# A Helix Against a Peroxiredoxin: Reading an Interface Mutation by Mutation

Target, a thioredoxin-dependent peroxiredoxin from Synechococcales: MSLDIGEKIPYFSLADQEGKQRSNKDIKGKPLVLFFYPKDDTPGCTAEACGFRDKYDLFQIFGAVVWGVSNDSQDSHRKFADKNKLPFPLLCDEDNSLRKQFGVPKVLGLIDGRVTFIMDSEGIIRYVFNDLLNGPQHVTEALRVLENIR

Binder, the 67-residue starting minibinder: SLREIVAILKVIRPIVKAEKDRVQKILDAHPDDLDILKPADFLYIAEDFLTKLIAKLNEEIARRENQ

Structure prediction before any mutation:
């Protein structure tokens, strides 16, 4: 079952596209937007990631950290981020362990879902948005939530 | 039978891929059009699902043949 509103996120540490370890321990006192997406370089994931990029100044104004997560390799993430000029980390969840920790289910038993978790400055989940086919809407929902939890 | 299902899926997958490629060309010309983005993304997901399903069914067929 997915982690839900009111739960504190578990400790995690994963490498990003540049091999730098990223952990929720290192962002204490900041809201976190953690968006799980199915796969690098697909149209929906590109639109979602570019949407977060295009609004990145707004996320910074809210003091929020934005991290993307998929089970693609570090090399795939690096190419995806370079191609689209993404200014935020893409976490390499190659064995889906972080996805499982957050309880993000597979759609139809085989497809990795698209789910965004928004945490407040204490690491408490304030919203979960689950929509596989509406990548850009994840950005809209994250901004709306961050505006309301400040 | 599982073999018959796999055979059908192997006929469907290239049809999905061809439509995916066609819609991608339209999306490349209209990158901000959500009415094109959503079906393009669906077709990518559908092709990936078919690939994973075929692989899973082939594993099951092989398992049954080893019993």
């Amino acid at each position: 079952m997915s982690l839900d509103i009111g739960e504190k996120i578990p400790y995690f540490s994963l490498a990003d596209q540049e091999g730098k370890q990223r952990s929720n321990k290192d962002i204490k006192g900041k809201p976190l937007v953690l968006f799980f997406y199915p796969k690098d370089d697909t149209p929906g994931c590109t639109a979602e990631a570019c949407g977060f990029r295009d609004k990145y100044d707004l996320f910074q104004i809210f003091g929020a950290v934005v991290w993307g997560v998929s089970n693609d390799s570090q090399d795939s993430h690096r190419k995806f981020a370079d191609k689209n000029k993404l200014p935020f980390p893409l976490l390499c969840d190659e064995d889906n362990s972080l996805r499982k920790q957050f309880g993000v289910p597979k759609v139809l038993g085989l497809i990795d879902g698209r789910v965004t978790f928004i945490m407040d400055s204490e690491g408490i989940i304030r919203y979960v948005f689950n929509d596989l086919l509406n990548g850009p809407q994840h950005v809209t929902e994250a901004l709306r939530v961050l505006e309301n939890i400040r | 039978s599982l073999r018959e299902i796999v055979a059908i899926l192997k006929v469907i997958r290239p049809i999905v891929k061809a439509e995916k490629d066609r819609v991608q060309k339209i999306l490349d010309a209209h990158p901000d059009d959500l009415d094109i983005l959503k079906p393009a993304d669906f077709l990518y997901i559908a092709e990936d699902f078919l690939t994973k399903l075929i692989a899973k069914l082939n594993e099951e067929i092989a398992r049954r043949e080893n019993q």

## The site and the helix that faced it

Peroxiredoxins are enzymes that break down peroxides using a reactive cysteine. The structures here were computed, and the effects on binding are likewise a structure model's reasonable guesses, not laboratory measurements.

The target's site combined a short helical stretch (Pro43, Gly44, Cys45, Ala47) with loops carrying Pro38, Lys39 and Thr42, then Leu108, Leu110 and Ile111, then Leu132, Leu133 and Asn134. Pro136 sat nearby, and Arg114 offered a positive charge.

The binder met this surface mostly with its second helix. Leu37, Ala40 and Tyr44 lay against the target's Pro43, Phe42 met Leu133, and Ile45 filled the space by Ile111 and Leu132. Further along, Phe49, Lys52 and Leu53 covered Leu110. Among these mostly greasy contacts, the binder's Asp41 hydrogen-bonded to the backbone of Gly44 and formed a salt bridge with Arg114. From helix 1, only Leu27 reached the target, at Pro43. This design was the first reference.

## Around Leu132, Gly44 and Arg114

The first mutant was Ile45Leu. Predicted change in binding: essentially none, so the reference kept Ile45. The new Leu45 still touched the target's Leu132 but exchanged Ile111 for Pro38, while the binder's Lys38 settled against Asn134. Both side chains are greasy and equal in size, which probably explains the even result.

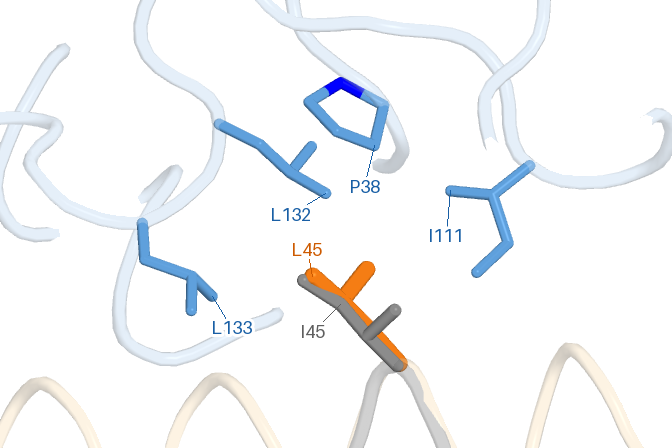
Ile45Leu on the binder, with the old side chain in gray, the new one in orange and the target's Pro38, Ile111, Leu132 and Leu133 in blue. Here and below, any dashes link polar atoms that lie close in one sampled model; the text follows the consensus of the predictions, so the two can differ.

The Lys38Ile + Ala40Leu + Asp41Glu mutant changed three neighbors on helix 2. Computed annotation: affinity-enhancing, and all three mutations entered the reference. Ile38 lay firmly on the target's Leu133 and Asn134, where Lys38 had made only loose contact. Leu40 kept Pro43 covered with a larger side chain. Glu41 held Gly44 and Arg114 as Asp41 had, and added a hydrogen bond to Thr42 and contact with Leu133. Binder Leu34 gained Pro136, while Leu27 let go of Pro43. Greater greasy coverage may have helped, but the three mutations cannot be separated.

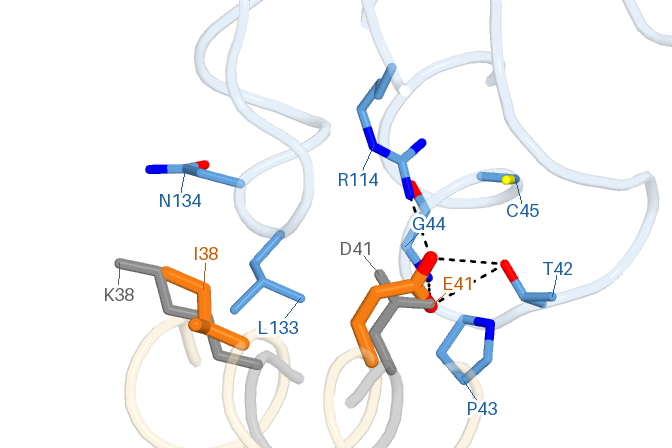
Lys38Ile and Asp41Glu on the binder, near the target's Thr42, Pro43, Gly44, Cys45, Arg114, Leu133 and Asn134.

The Glu41Asp mutant shortened the acid at position 41 again. According to the prediction, it bound the target far worse than the reference, and Glu41 stayed. The model found no trustworthy placement for this complex, so its contacts could not be read. Asp keeps the negative charge but is shorter, which may have mattered beside Ile38 and Leu40. Size alone is not a full answer, since the starting design had used Asp41 at this very spot.

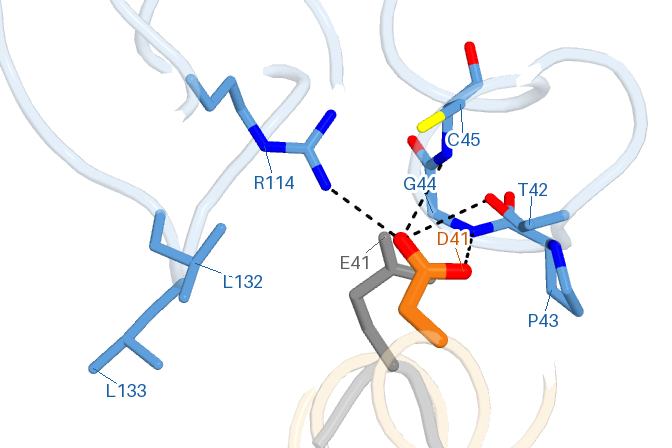
Glu41Asp on the binder, near the target's Thr42, Pro43, Gly44, Cys45, Arg114, Leu132 and Leu133.

The Glu41Ile mutant put a greasy side chain in the same place. As for its predicted binding, it ended up far worse, and the reference was unchanged. Glu41 had bonded to Thr42 and the Gly44 backbone and paired with Arg114. Ile can do none of this, a likely reason for the drop, although again no reliable pose emerged to show what replaced those contacts.

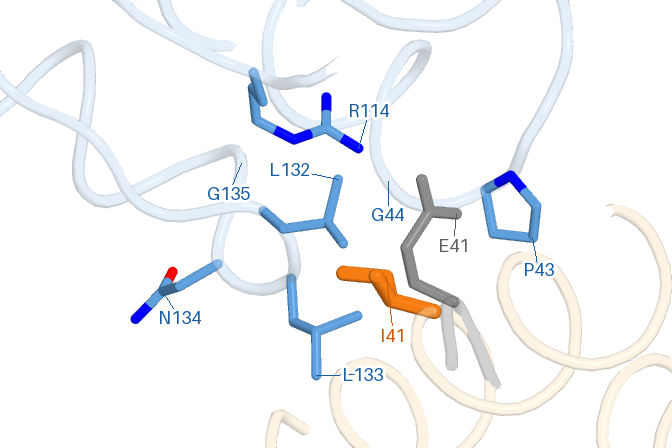
Glu41Ile on the binder, laid onto the earlier design's pose, near the target's Pro43, Gly44, Arg114, Leu132, Leu133, Asn134 and Gly135.

## Along Leu133, Pro136 and Pro43

Phe42Met exchanged an aromatic ring for a flexible, greasy chain. Following this mutation, the binder was predicted to hold the target about as strongly as before, and Phe42 was kept. Both side chains rested on the target's Leu133, so the contact seems to have asked for greasy bulk rather than a ring.

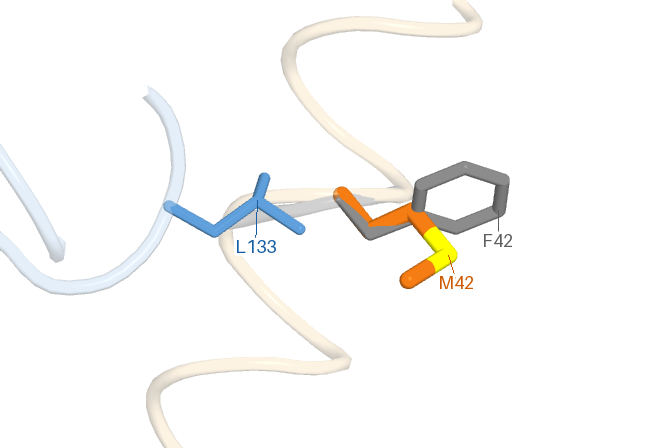
Phe42Met on the binder, beside the target's Leu133.

The Leu34Met + Glu41Thr mutant touched two positions. Predicted change in binding: about none, and neither mutation was carried forward. Met34 stayed on Pro136. Thr41 kept its contact with Gly44 and Leu133 but lost both hydrogen bonds and the salt bridge with Arg114. The contacts do not explain why so large a loss cost so little. Thr is at least polar, unlike Ile, and Met34 might have compensated, but the pair was not split.

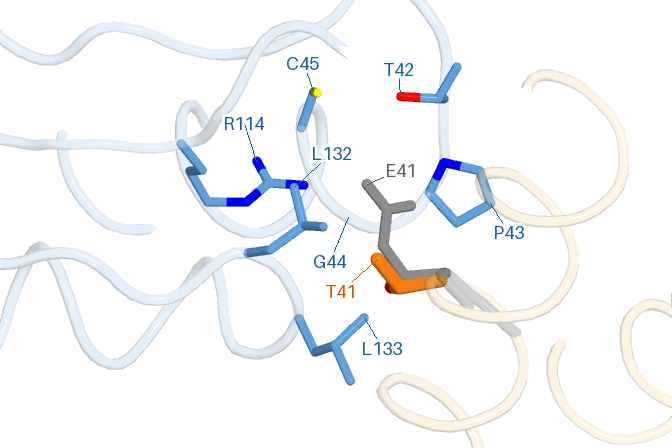
Glu41Thr on the binder, near the target's Thr42, Pro43, Gly44, Cys45, Arg114, Leu132 and Leu133.

Ile38Val + Leu40Met + Leu53Met reshaped three greasy side chains. Computed annotation: affinity-reducing, so the reference stood. Each new side chain kept its predecessor's partners: Val38 on Leu133 and Asn134, Met40 on Pro43, and Met53 on Leu110. The one recorded loss was Lys52's contact with Leu110. Val's smaller size may have loosened the fit, but no single mutation can be blamed.

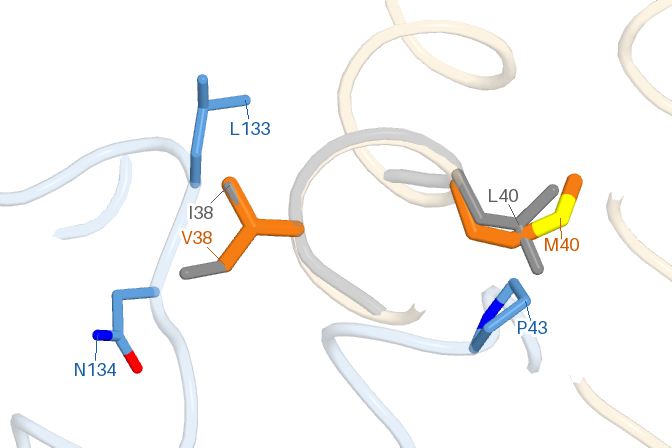
Ile38Val and Leu40Met on the binder, near the target's Pro43, Leu133 and Asn134.

The Glu41Ala + Phe49Leu mutant trimmed two side chains. According to the prediction, it bound far worse than the reference, which did not change. Ala41 could not replace Glu41's polar contacts, and Leu49 offered less bulk than the Phe that had covered Leu108, Leu110 and Ile111. Either could have contributed; without a dependable pose, the model does not say which.

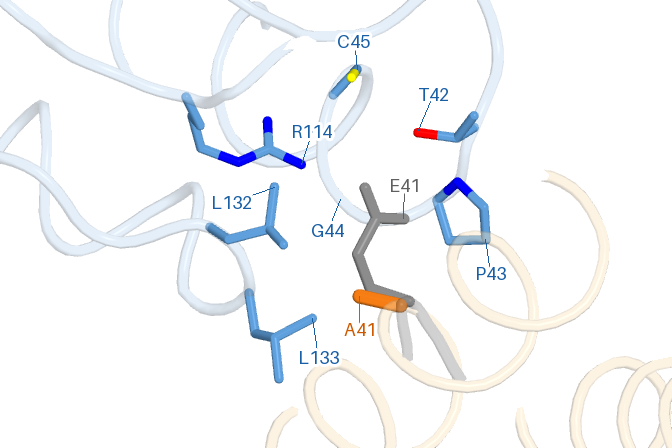
Glu41Ala on the binder, laid onto the earlier design's pose, near the target's Thr42, Pro43, Gly44, Cys45, Arg114, Leu132 and Leu133.

## Pro38, Lys39 and the neighboring loops

Leu34Asn + Ile45Leu paired a polar swap with a greasy one. As for its predicted binding, this mutant ended up better, and both mutations joined the reference. Asn34 gave up firm contact with Pro136 for a loose position near Asn134 and Pro136. Leu45 again moved from Ile111 to Pro38 while keeping Leu132, and the binder's Asp48 gained a salt bridge with Lys39. That added pairing of opposite charges may have helped. Ile45Leu alone had been neutral on the starting design, but neither mutation was tested singly here.

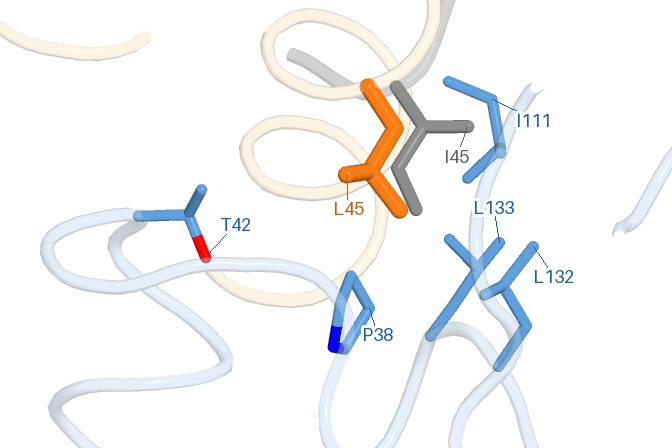
Ile45Leu on the binder, near the target's Pro38, Thr42, Ile111, Leu132 and Leu133.

Leu40Ile moved a branch within a side chain of the same size. Following it, the binder was predicted to bind about as strongly as before, and Leu40 remained. Ile40 still covered Pro43, and Leu27 regained contact there. Equal size and greasiness probably account for the tie.

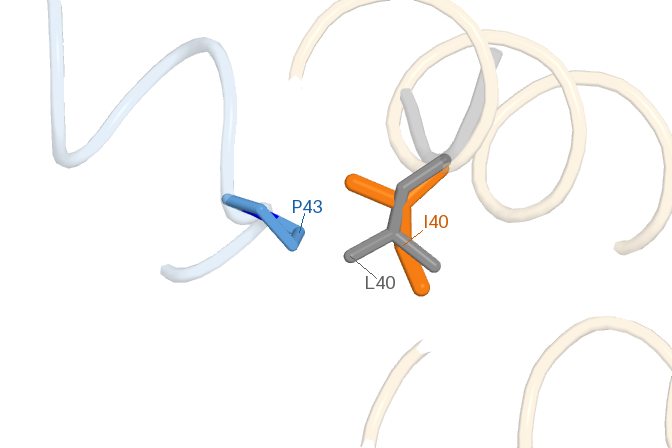
Leu40Ile on the binder, beside the target's Pro43.

Lys52Arg exchanged one long, positive side chain for another. Predicted change in binding: about none, and Lys52 was kept. Lys52 had only grazed Leu110 and Ile111, whereas Arg52 lay more firmly on Leu110. With the charge unchanged, the firmer contact apparently added little.

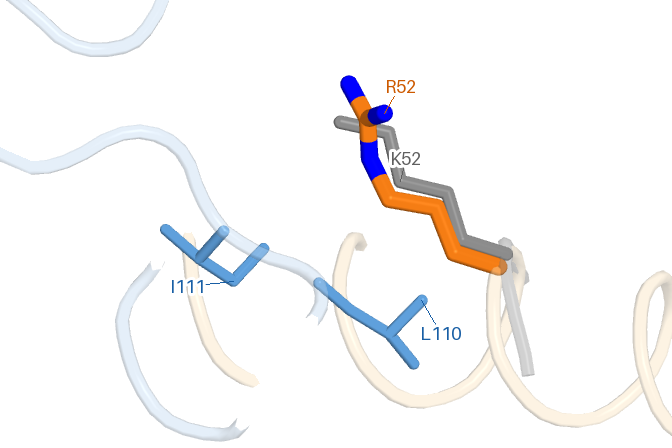
Lys52Arg on the binder, near the target's Leu110 and Ile111.

## Helix 1, near Pro43

Gln24Leu made a polar position on helix 1 greasy. Computed annotation: affinity-reducing, and Gln24 stayed. Gln24 had made only loose contact with Pro43, and Leu24 made none that lasted. So small a loss hardly explains the result.

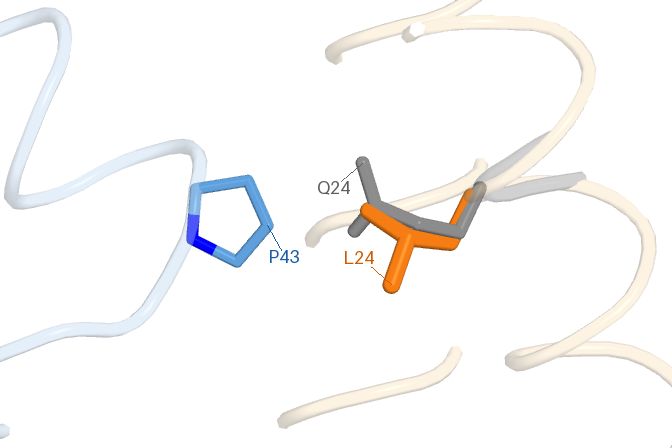
Gln24Leu on the binder's first helix, near the target's Pro43.

Leu27Tyr introduced a larger, aromatic side chain with a polar hydroxyl. According to the prediction, this mutant bound the target better than the reference, and Tyr27 was carried forward. Neither Leu27 nor Tyr27 held a steady contact with the target, so the interface offers no explanation. An effect within the binder itself is possible but was not shown.

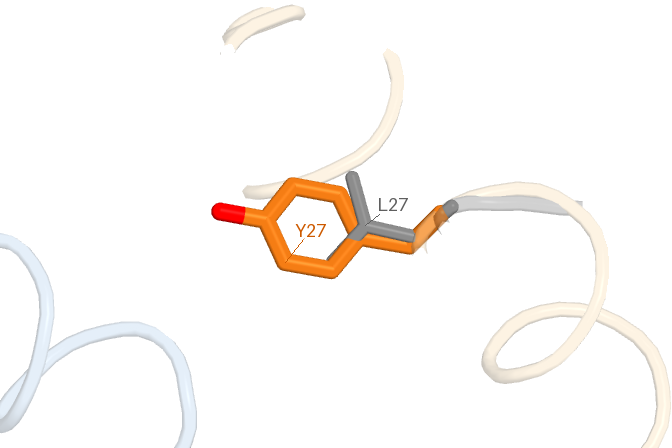
Leu27Tyr on the binder's first helix, with no target residue close enough to be drawn.

## Back along helix 2, from Leu110 to Leu133

Leu45Ile + Ala46Ser + Lys52Leu altered three helix 2 positions. As for its predicted binding, the mutant ended up worse, and none of the three was kept. Ile45 returned from Pro38 to Ile111 while holding Leu132. Ser46, like Ala46, made no steady contact, and Leu52 stayed on Leu110 without Lys52's charge. The lost Pro38 contact may have counted, but the mutations were not separated.

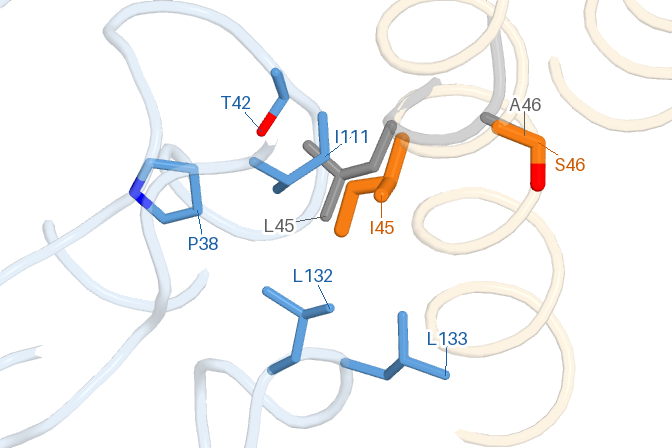
Leu45Ile and Ala46Ser on the binder, near the target's Pro38, Thr42, Ile111, Leu132 and Leu133.

Leu45Val + Leu53His made one side chain smaller and another more polar. Following these mutations, the binder was predicted to bind far more weakly, and the reference held. Val45 touched Ile111 and Leu132 but not Pro38, while His53 stayed on Leu110. Elsewhere, Glu41 lost its hydrogen bond to Thr42 and its contact with Gly44, and Asp48 lost its salt bridge with Lys39. These lost polar contacts plausibly contributed, though which mutation disturbed them is unclear.

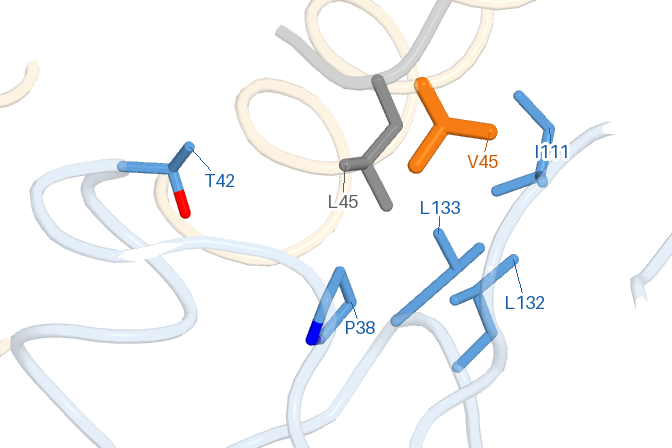
Leu45Val on the binder, near the target's Pro38, Thr42, Ile111, Leu132 and Leu133.

Ile38Met + Glu41Leu changed two neighbors facing Leu133. Predicted change in binding: a large decrease, so both original residues stayed. Leu41 could not supply Glu41's charge or hydrogen bonds, a probable contributor. Met38's share is unknown, and the model gave no credible pose to inspect.

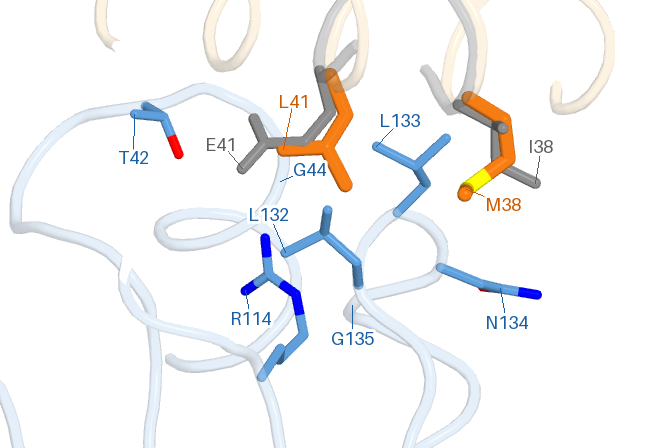
Ile38Met and Glu41Leu on the binder, laid onto the earlier design's pose, near the target's Thr42, Gly44, Arg114, Leu132, Leu133, Asn134 and Gly135.

## What this target wants from a binder

The best design was therefore the reference carrying Leu27Tyr, Leu34Asn, Lys38Ile, Ala40Leu, Asp41Glu and Ile45Leu, predicted to bind far better than the starting design.

Final binder: SLREIVAILKVIRPIVKAEKDRVQKIYDAHPDDNDILIPLEFLYLAEDFLTKLIAKLNEEIARRENQ

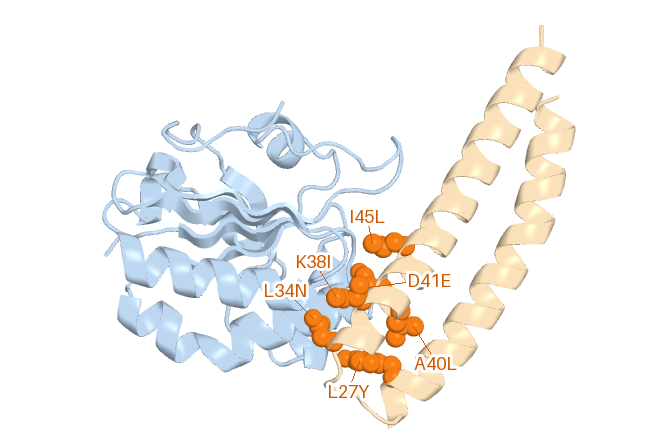
The whole final complex, with the target in pale blue, the binder in pale orange and the side chains that differ from the start as orange spheres.

The predictions favor a helix that lays greasy side chains over the target's loops and places one acid among them. That acid is Glu41, which reaches Thr42, Gly44 and Arg114. Asp or Ile there was predicted to be far worse, as were Ala and Leu in company with other mutations. Thr was tolerated alongside Met34, so the polar contacts are not the whole story.

Around Glu41, the predictions favor Leu or Ile at 40 against Pro43, and Phe or Met at 42 against Leu133. Ile38 and Leu45 belong to the best design, but their individual value is less certain because the informative changes mostly came in groups. Leu45 reaches Pro38; Ile or Val there appeared only in weaker-predicted combinations. Asn34, which in the final model hydrogen-bonds to Asn134, arrived together with Leu45 and shares its credit.

Toward Leu110, a long positive side chain suits position 52, while Phe49 and Leu53 are sensible to keep, though neither was tested alone. Asp48 is worth preserving for Lys39. On helix 1, the predictions favor Gln24 and Tyr27, for reasons the contacts do not reveal. Above all, they advise against a purely greasy residue at position 41, and against judging a mutation by its contact count alone.